Single replacements in a nanobody against an RNase H domain protein

The target is an RNase H type-1 domain-containing protein from Carnobacteriaceae.

Target sequence: MIKIYTDASTKNNPGPSGVGIVVSAENRYEQLSIPLDKEMSNHEAEFEAVIKGLDYLIDHQLTDETLMMYMDSKLVASAIKKNYVKKDMFQVYLVLIKEKLRHFPLFFVQWIPQSQNKGADQLARQALQKLLLKN

Starting nanobody, numbered sequentially along the chain: QVQLVESGGALVQPGGSLRLSCAASGRISDIVLIRWYRQAPGKEREWVAYIVSESGSTLYEDSVKGRFTISRDDARNTVYLQMNSLKPEDTAVYYCAAGTLGGGGAKIYWGQGTQVTVSS

Backbone model:
């Protein structure tokens, strides 16, 4: 079983964004802090955090296990769970996420309150701070 | 940028068939999906079908399932909508749209639309 926790941090909405990812599995604990190379809304950044998390797992061949996904965005969690989102722009992210999830035999999505996602939140804030210091 | 050009709209009798084309040009590698929409007079634009660029997976809105088929020709960068068993309720302007994910985040690019009229 692999658990991922994802979060994003955005300045000025839309604006510079960073993503944070915690990967937890038996004998594996990874922390990813990823500055995004474009400005976006906070909702788009939350979708991007999931994409970056899935890309990490696929690139490291961590796809033969059940995946548990945790996030504090109700929009993103509901979109993935229901395979539906109203805005056409967010459908682009959702379709890409669903394509990546085909690599996994079984996956689950669970919304969690922000207080339970502090690790990913801190990593996202670190990534955003790195972008702001470059400018 | 992505440019889309629709063609193939026409007047056809109920029960007839049409094939719409959506030719894509520009930064085609950024395209995640191509989606067909339609807008009937006095109604909101609604999605009809889409095809995912990488996998070729398709999805259809319930009212067109079994009558419409979306397909692609990668050599021509063109997506098709084959419409069979057409009904007067299918009368609309049909648009293709490209959902892209590239250097500027998610973007939607729209074609100009092509008119389909199903009438006796």
């Amino acid at each position: 079983m692999i658990k991922i926790y994802t979060d994003a941090s955005t300045k000025n909405n839309p604006g510079p964004s960073g993503v944070g990812i915690v990967v937890s599995a038996e004998n594996r604990y990874e922390q990813l802090s990823i500055p995004l190379d474009k400005e976006m809304s906070n909702h788009e950044a939350e979708f991007e955090a999931v994409i970056k998390g899935l890309d990490y797992l696929i690139d490291h061949q961590l796809t033969d296990e059940t995946l548990m996904m945790y996030m504090d965005s109700k929009l993103v969690a509901s979109a993935i769970k229901k395979n539906y989102v109203k805005k056409d722009m967010f459908q682009v992210y959702l379709v890409l996420i669903k394509e990546k999830l085909r690599h996994f035999p079984l996956f689950f999505v669970q919304w969690i309150p922000q207080s339970q996602n502090k690790g990913a939140d801190q990593l996202a804030r670190q990534a955003l701070q790195k972008l702001l210091l470059k400018n | 940028q992505v440019q889309l050009v629709e063609s193939g709209g026409a007047l056809v009798q109920p029960g007839g068939s049409l094939r719409l084309s959506c030719a894509a040009s520009g930064r085609i590698s950024d395209i995640v999906l191509i989606r067909w929409y339609r807008q009937a007079p006095g109604k909101e634009r609604e999605w009809v079908a889409y095809i995912v660029s990488e996998s070729g997976s398709t999805l259809y809105e319930d009212s067109v399932k079994g009558r419409f088929t979306i397909s692609r020709d990668d050599a021509r960068n063109t997506v098709y909508l084959q419409m069979n068993s057409l009904k007067p309720e299918d009368t609309a302007v049909y648009y293709c749209a490209a959902g892209t994910l590239g250097g500027g985040g998610a973007k939607i690019y729209w074609g100009q639309g092509t008119q389909v009229t199903v009438s006796s």

All structures and binding effects here come from computer modelling rather than measurement.

1. Ser55His, in the nanobody's CDR2, is predicted to impair binding relative to the starting design, which serves as the first parent. Ser55 hydrogen bonds to the target's Glu99, whereas the histidine variant cannot be placed reliably on the target. Histidine can also donate a hydrogen bond, but its ring probably cannot reproduce the geometry of a short hydroxyl side chain. The serine stays.

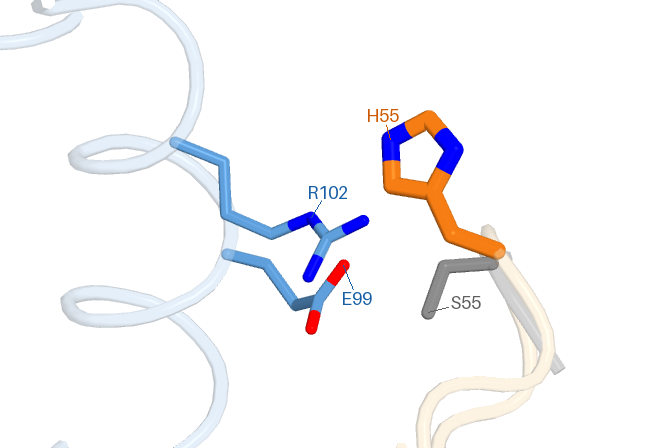
Ser55His near the target's Glu99 and Arg102, with the old side chain in gray, the new one in orange and target residues in blue. Only one of the repeated predictions is pictured each time, with dashes for its possible hydrogen bonds; the text goes by what most predictions agree on, which may be fewer bonds.

2. Val52Asn, also in CDR2, is predicted to impair binding severely. The valine lies against Val95 and Glu99 on a target helix, and with asparagine there is no trustworthy bound arrangement. The two side chains are similar in size, so polarity is the likely problem: an amide is costly to bury against a nonpolar neighbour unless it finds hydrogen bond partners.

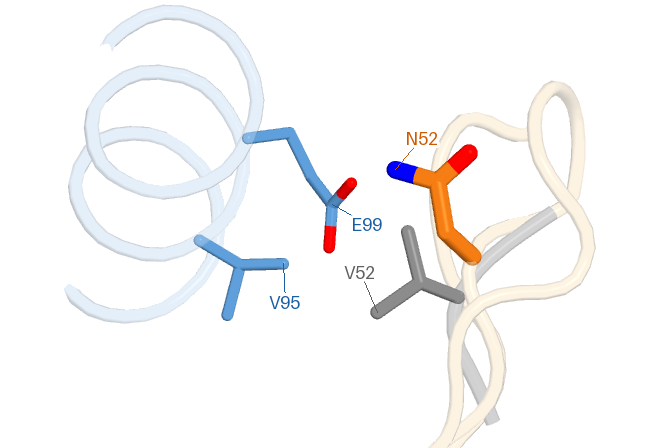
Val52Asn with the target's Val95 and Glu99.

3. Gly103Asp, in CDR3, leaves predicted binding about the same. Glycine only grazes Lys38 in a target loop, and aspartate does no more. Opposite charges can attract, but no salt bridge appears here, so merely putting an acid near a lysine is not enough. The parent keeps its glycine.

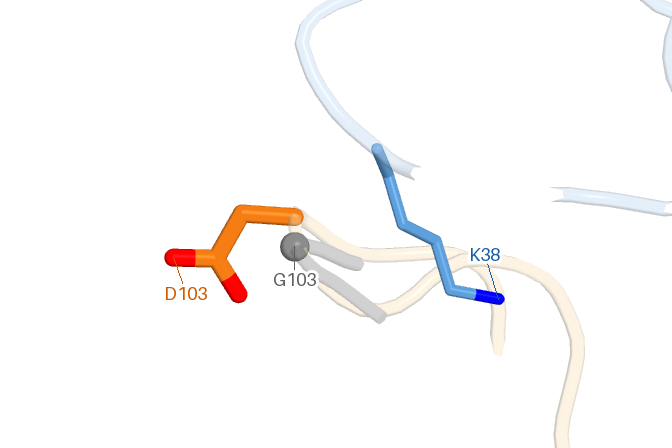
Gly103Asp beside the target's Lys38.

4. With Ile108Val in CDR3, binding is predicted to be essentially unchanged. Isoleucine rests on the target's Asp88 and Met89, while valine, one carbon smaller, keeps only Asp88. The salt bridge to that aspartate also passes from the nanobody's Arg35 to its Arg45. The site seems to tolerate this small trim, but the replacement is not carried forward.

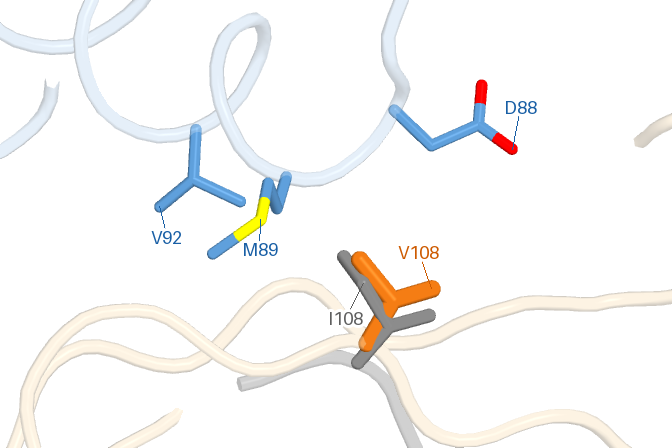
Ile108Val with the target's Asp88, Met89 and Val92.

5. Val52Tyr is predicted to impair binding greatly. The valine's fit against the target's Val95 and Glu99 gives way to a complex too uncertain to interpret. Taken with the asparagine variant, this suggests that this CDR2 position needs a side chain that is both compact and nonpolar, and that a phenol ring is too large.

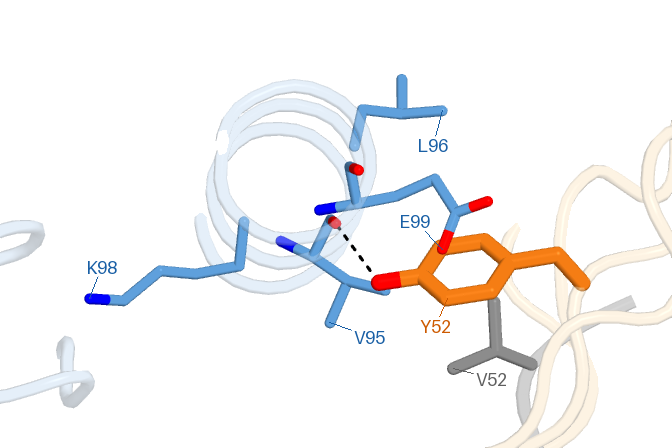
Val52Tyr alongside the target's Val95, Leu96, Lys98 and Glu99.

6. In CDR3, Ala106Tyr is predicted to impair binding. Alanine nestles against the target's Val92 and Tyr93, and its backbone hydrogen bonds to Tyr93. The variant has no dependable placement. A backbone that approaches the target this closely probably leaves little room for a large side chain.

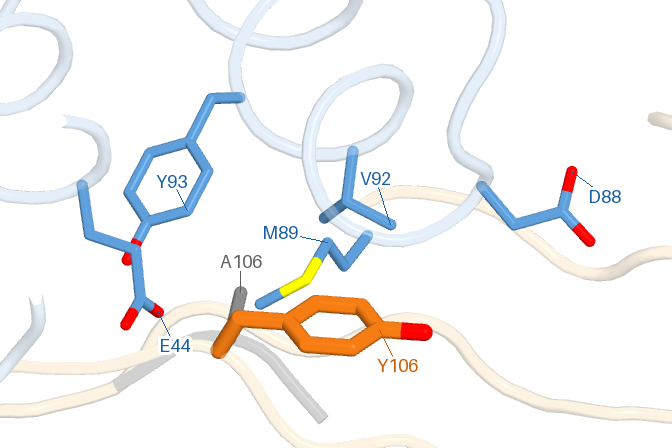
Ala106Tyr among the target's Glu44, Asp88, Met89, Val92 and Tyr93.

7. Ala106Phe is predicted to impair binding sharply. Again, no convincing arrangement replaces the alanine's contacts with the target's Val92 and Tyr93. Phenylalanine lacks tyrosine's hydroxyl and still fails, which points to the bulk of the ring as the difficulty they share.

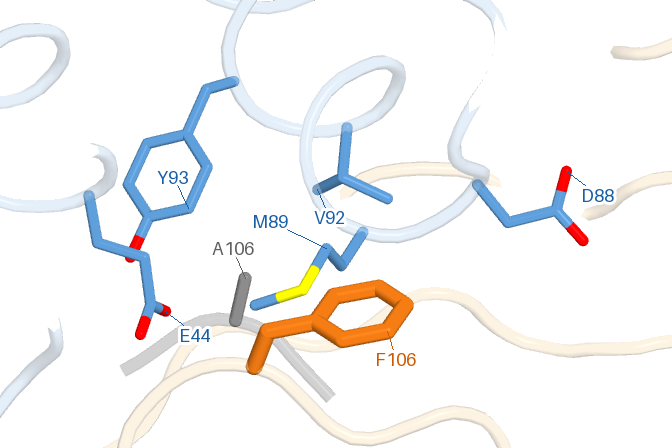
Ala106Phe among the target's Glu44, Asp88, Met89, Val92 and Tyr93.

8. Ala106Met is also predicted to impair binding. Methionine is flexible and can adapt to spaces that exclude a ring, yet the alanine's close fit on the target's Val92 and Tyr93 has no well-defined counterpart in this variant. All three larger residues do worse, so limited space is the simplest reading. Ala106 is retained.

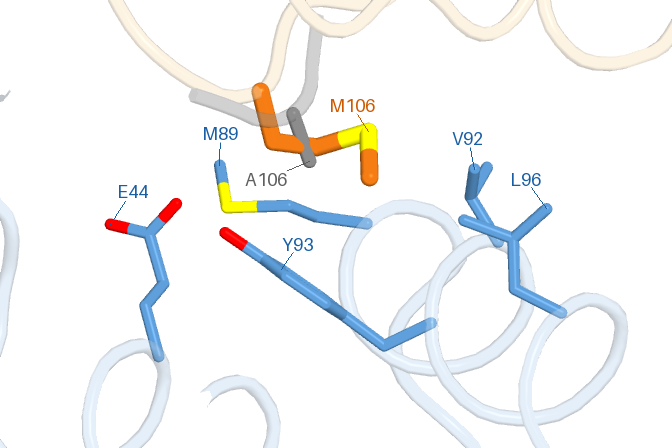
Ala106Met with the target's Glu44, Met89, Val92, Tyr93 and Leu96.

9. Gly102Glu, in CDR3, makes no appreciable difference to predicted binding. The glycine backbone hydrogen bonds to the target's Lys38, whereas glutamate only brushes that lysine. Meanwhile, the nanobody's Leu101 gains contact with the target's Leu96. The loss and the gain may offset each other, and the parent stays as it is.

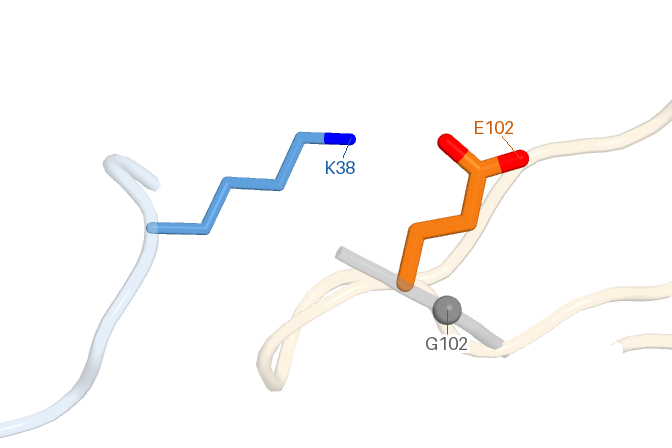
Gly102Glu beside the target's Lys38.

10. Tyr50Ala, in CDR2, is predicted to impair binding heavily. Tyrosine leans on the target's Val95, and once it is cut back to a methyl group, the nanobody's position becomes uncertain. The ring probably supplies nonpolar coverage of the helix that alanine is too short to provide.

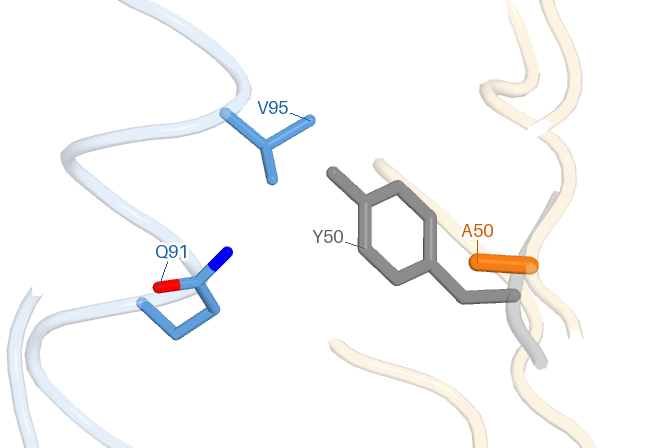
Tyr50Ala with the target's Gln91 and Val95.

11. Glu54Ser, in CDR2, is predicted to improve binding. The glutamate has no consistent contact with the target, and serine makes only a glancing one with the target's Glu99, so direct contacts explain little. A plausible reason is that removing a negative charge near Glu99 relieves repulsion, which can act without two residues touching. This variant becomes the parent.

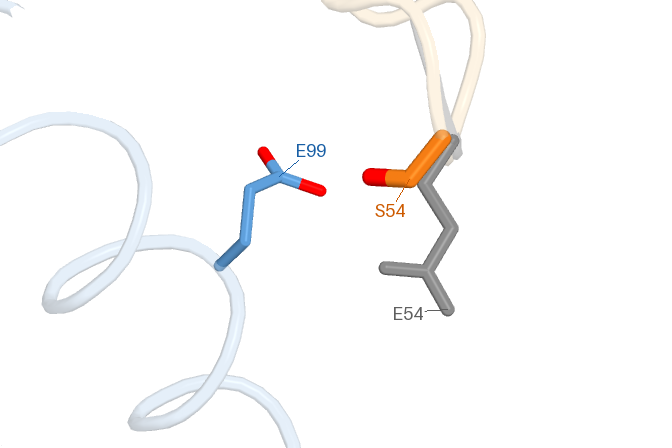
Glu54Ser near the target's Glu99.

12. Ser55His, now on the parent carrying Ser54, is predicted to impair binding severely. As before, Ser55 hydrogen bonds to the target's Glu99 and the histidine variant yields no credible complex. Removing the neighbouring charge does not make histidine acceptable, which supports a need for a small side chain at position 55.

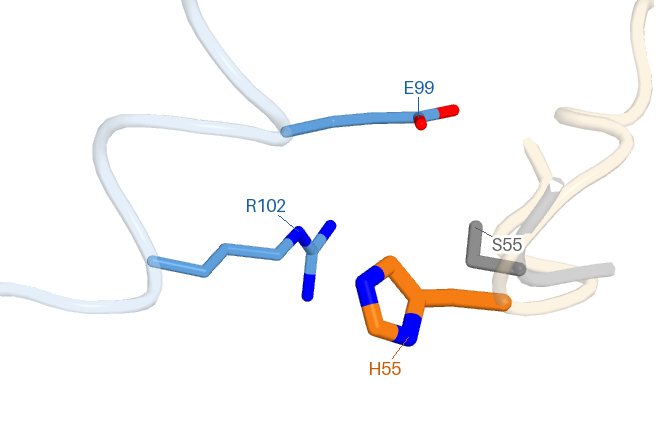
Ser55His in the Ser54 background, with the target's Glu99 and Arg102.

13. Predicted binding holds steady with Gly104Ser in CDR3. A faint contact with the target's Lys38 is exchanged for an equally faint one with its Glu39. The added hydroxyl finds no hydrogen bond partner on the target, and the replacement is not kept.

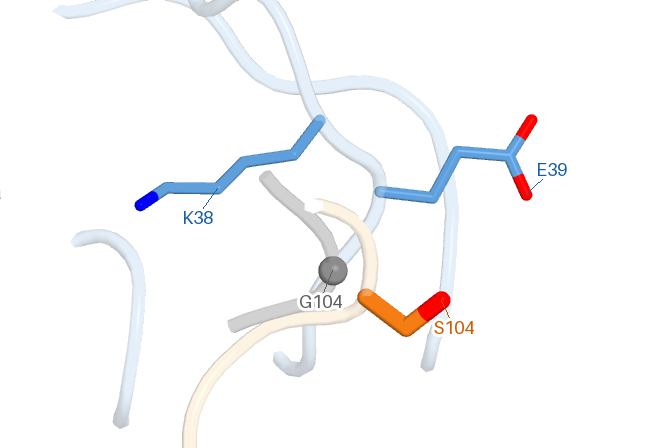
Gly104Ser beside the target's Lys38 and Glu39.

14. Gly105Phe, in CDR3, is predicted to impair binding greatly. Glycine skims the target's Glu44 and Tyr93, while phenylalanine settles against its Lys38 and Met40. In addition, the nanobody's Ala106 loses a backbone hydrogen bond that it makes to Glu44 in this parent. Glycine allows backbone shapes that other residues disfavor, so the ring may gain its contacts at the price of distorting the loop.

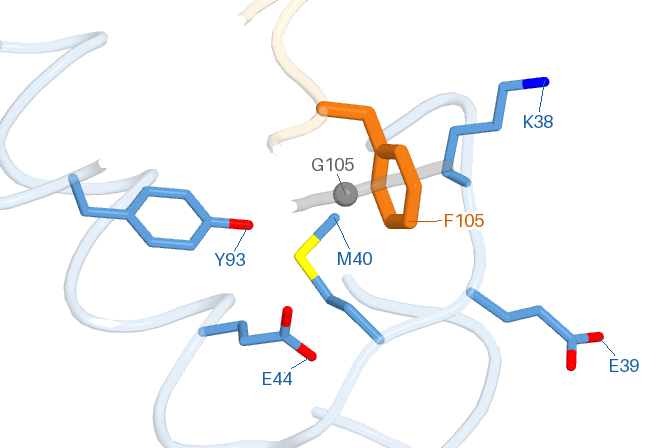
Gly105Phe with the target's Lys38, Glu39, Met40, Glu44 and Tyr93.

15. In CDR1, Leu33Tyr is predicted to improve binding. Leucine contacts the target's Val92, whereas tyrosine spans both Val92 and Val95, and the nanobody's Val32 now reaches Val95 too. There is a cost at the target's Asp88, which loses its salt bridge with the nanobody's Arg35 and both its hydrogen bond and its packing with framework residue Tyr37. Broader coverage of the two valines apparently outweighs these losses. The new parent carries Glu54Ser + Leu33Tyr.

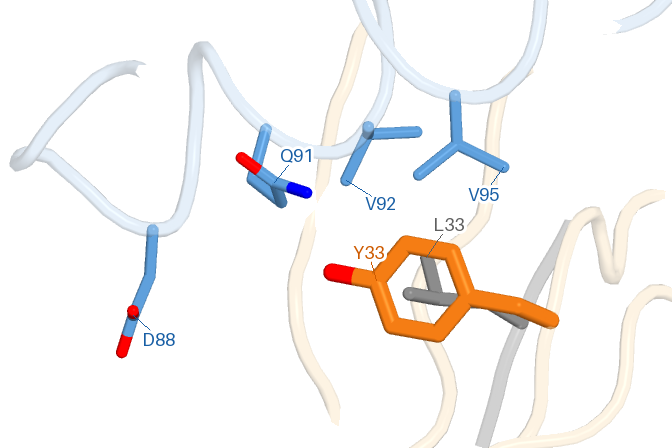
Leu33Tyr with the target's Asp88, Gln91, Val92 and Val95.

16. Gly105Tyr is predicted to impair binding drastically. The glycine's light touch on the target's Tyr93 is replaced by a ring lying against its Lys38. Two hydrogen bonds also appear, from the nanobody's Tyr37 to the target's Asp88 and from the nanobody's Gly104 backbone to Tyr93, so the contacts do not account for the result. As with phenylalanine, the loop may need glycine's small size or backbone freedom. Gly105 stays.

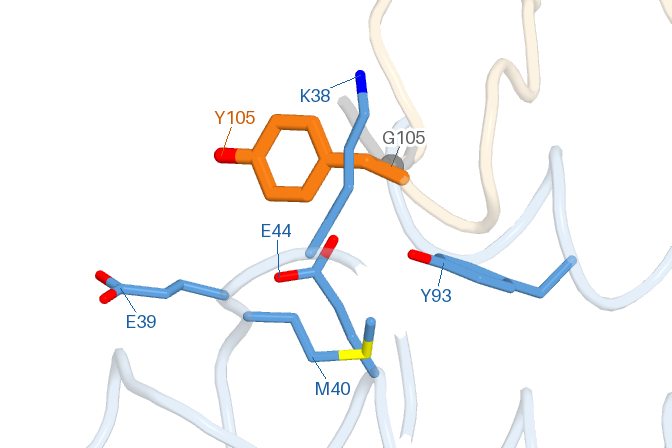
Gly105Tyr with the target's Lys38, Glu39, Met40, Glu44 and Tyr93.

17. Gly104Ser, this time on the parent carrying Tyr33, is predicted to leave binding much as it is. Here the glycine has no persistent target contact, and serine just reaches the target's Lys38. Neutral results in two backgrounds suggest that the position lies at the margin of the interface. The glycine is again retained.

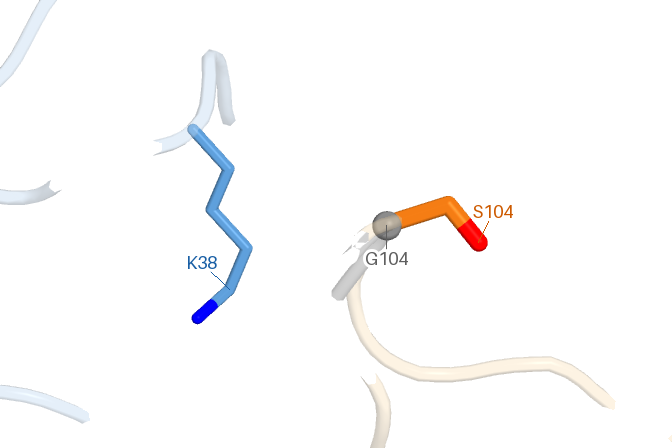
Gly104Ser in the Tyr33 background, near the target's Lys38.

18. Leu101Phe, in CDR3, is predicted to improve binding. Leucine sits against the target's Tyr93, and phenylalanine keeps that contact while extending to Glu48 and Leu96. Elsewhere, the nanobody's Arg35 salt bridge and Tyr37 hydrogen bond to the target's Asp88 return. Its Ser54 also gains a hydrogen bond to the target's Glu99, although its Val32 loses contact with Val92. The wider ring probably fills this largely nonpolar patch better and may help seat the rest of the interface. The replacement is kept.

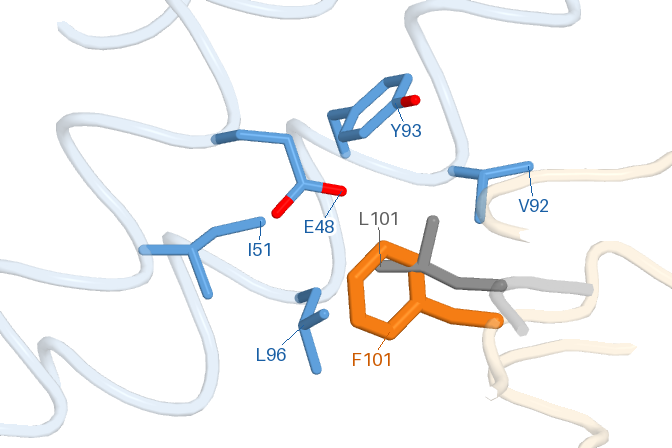
Leu101Phe among the target's Glu48, Ile51, Val92, Tyr93 and Leu96.

The best design overall is Leu33Tyr + Glu54Ser + Leu101Phe. It is predicted to bind far better than the starting nanobody, though confidence in its modelled interface is only moderate.

Final sequence: QVQLVESGGALVQPGGSLRLSCAASGRISDIVYIRWYRQAPGKEREWVAYIVSSSGSTLYEDSVKGRFTISRDDARNTVYLQMNSLKPEDTAVYYCAAGTFGGGGAKIYWGQGTQVTVSS

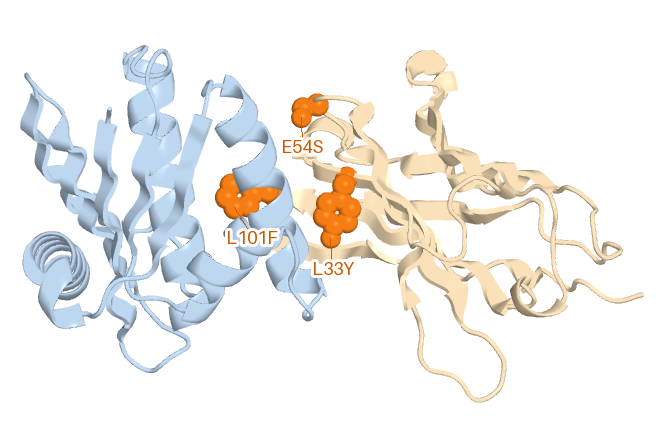
The final complex, with the target in pale blue, the nanobody in pale orange and the side chains from Leu33Tyr + Glu54Ser + Leu101Phe as orange spheres.

For this target, the predictions favor a binder that covers the nonpolar helical surface formed by Val92, Tyr93, Val95 and Leu96. Aromatic rings suit the nanobody positions that seem to have room for them: Tyr33 over the two valines, Tyr50 on Val95, and Phe101 against Tyr93, Leu96 and nearby Glu48. Compact nonpolar side chains are favored at the nanobody's Val52 and Ala106. Its Val32 and Ile108 add further packing, with valine tolerated at 108.

Two acidic target residues flank that surface. Asp88 pairs with the nanobody's Arg35 and Tyr37, although one variant improves in predicted binding while losing both interactions. At the target's Glu99, the predictions favor small, uncharged hydrogen bond donors, supplied by the nanobody's Ser54 and Ser55.

On the nanobody, the predictions argue against glutamate at 54, histidine at 55, a polar or bulky residue at 52, removal of the ring at 50, aromatic residues at 105 and large side chains at 106. The replacements tried at 102 to 104, facing the target's Lys38 loop, bring no predicted benefit. Added bulk is favored where it extends existing packing on the helix and appears to have space to fit.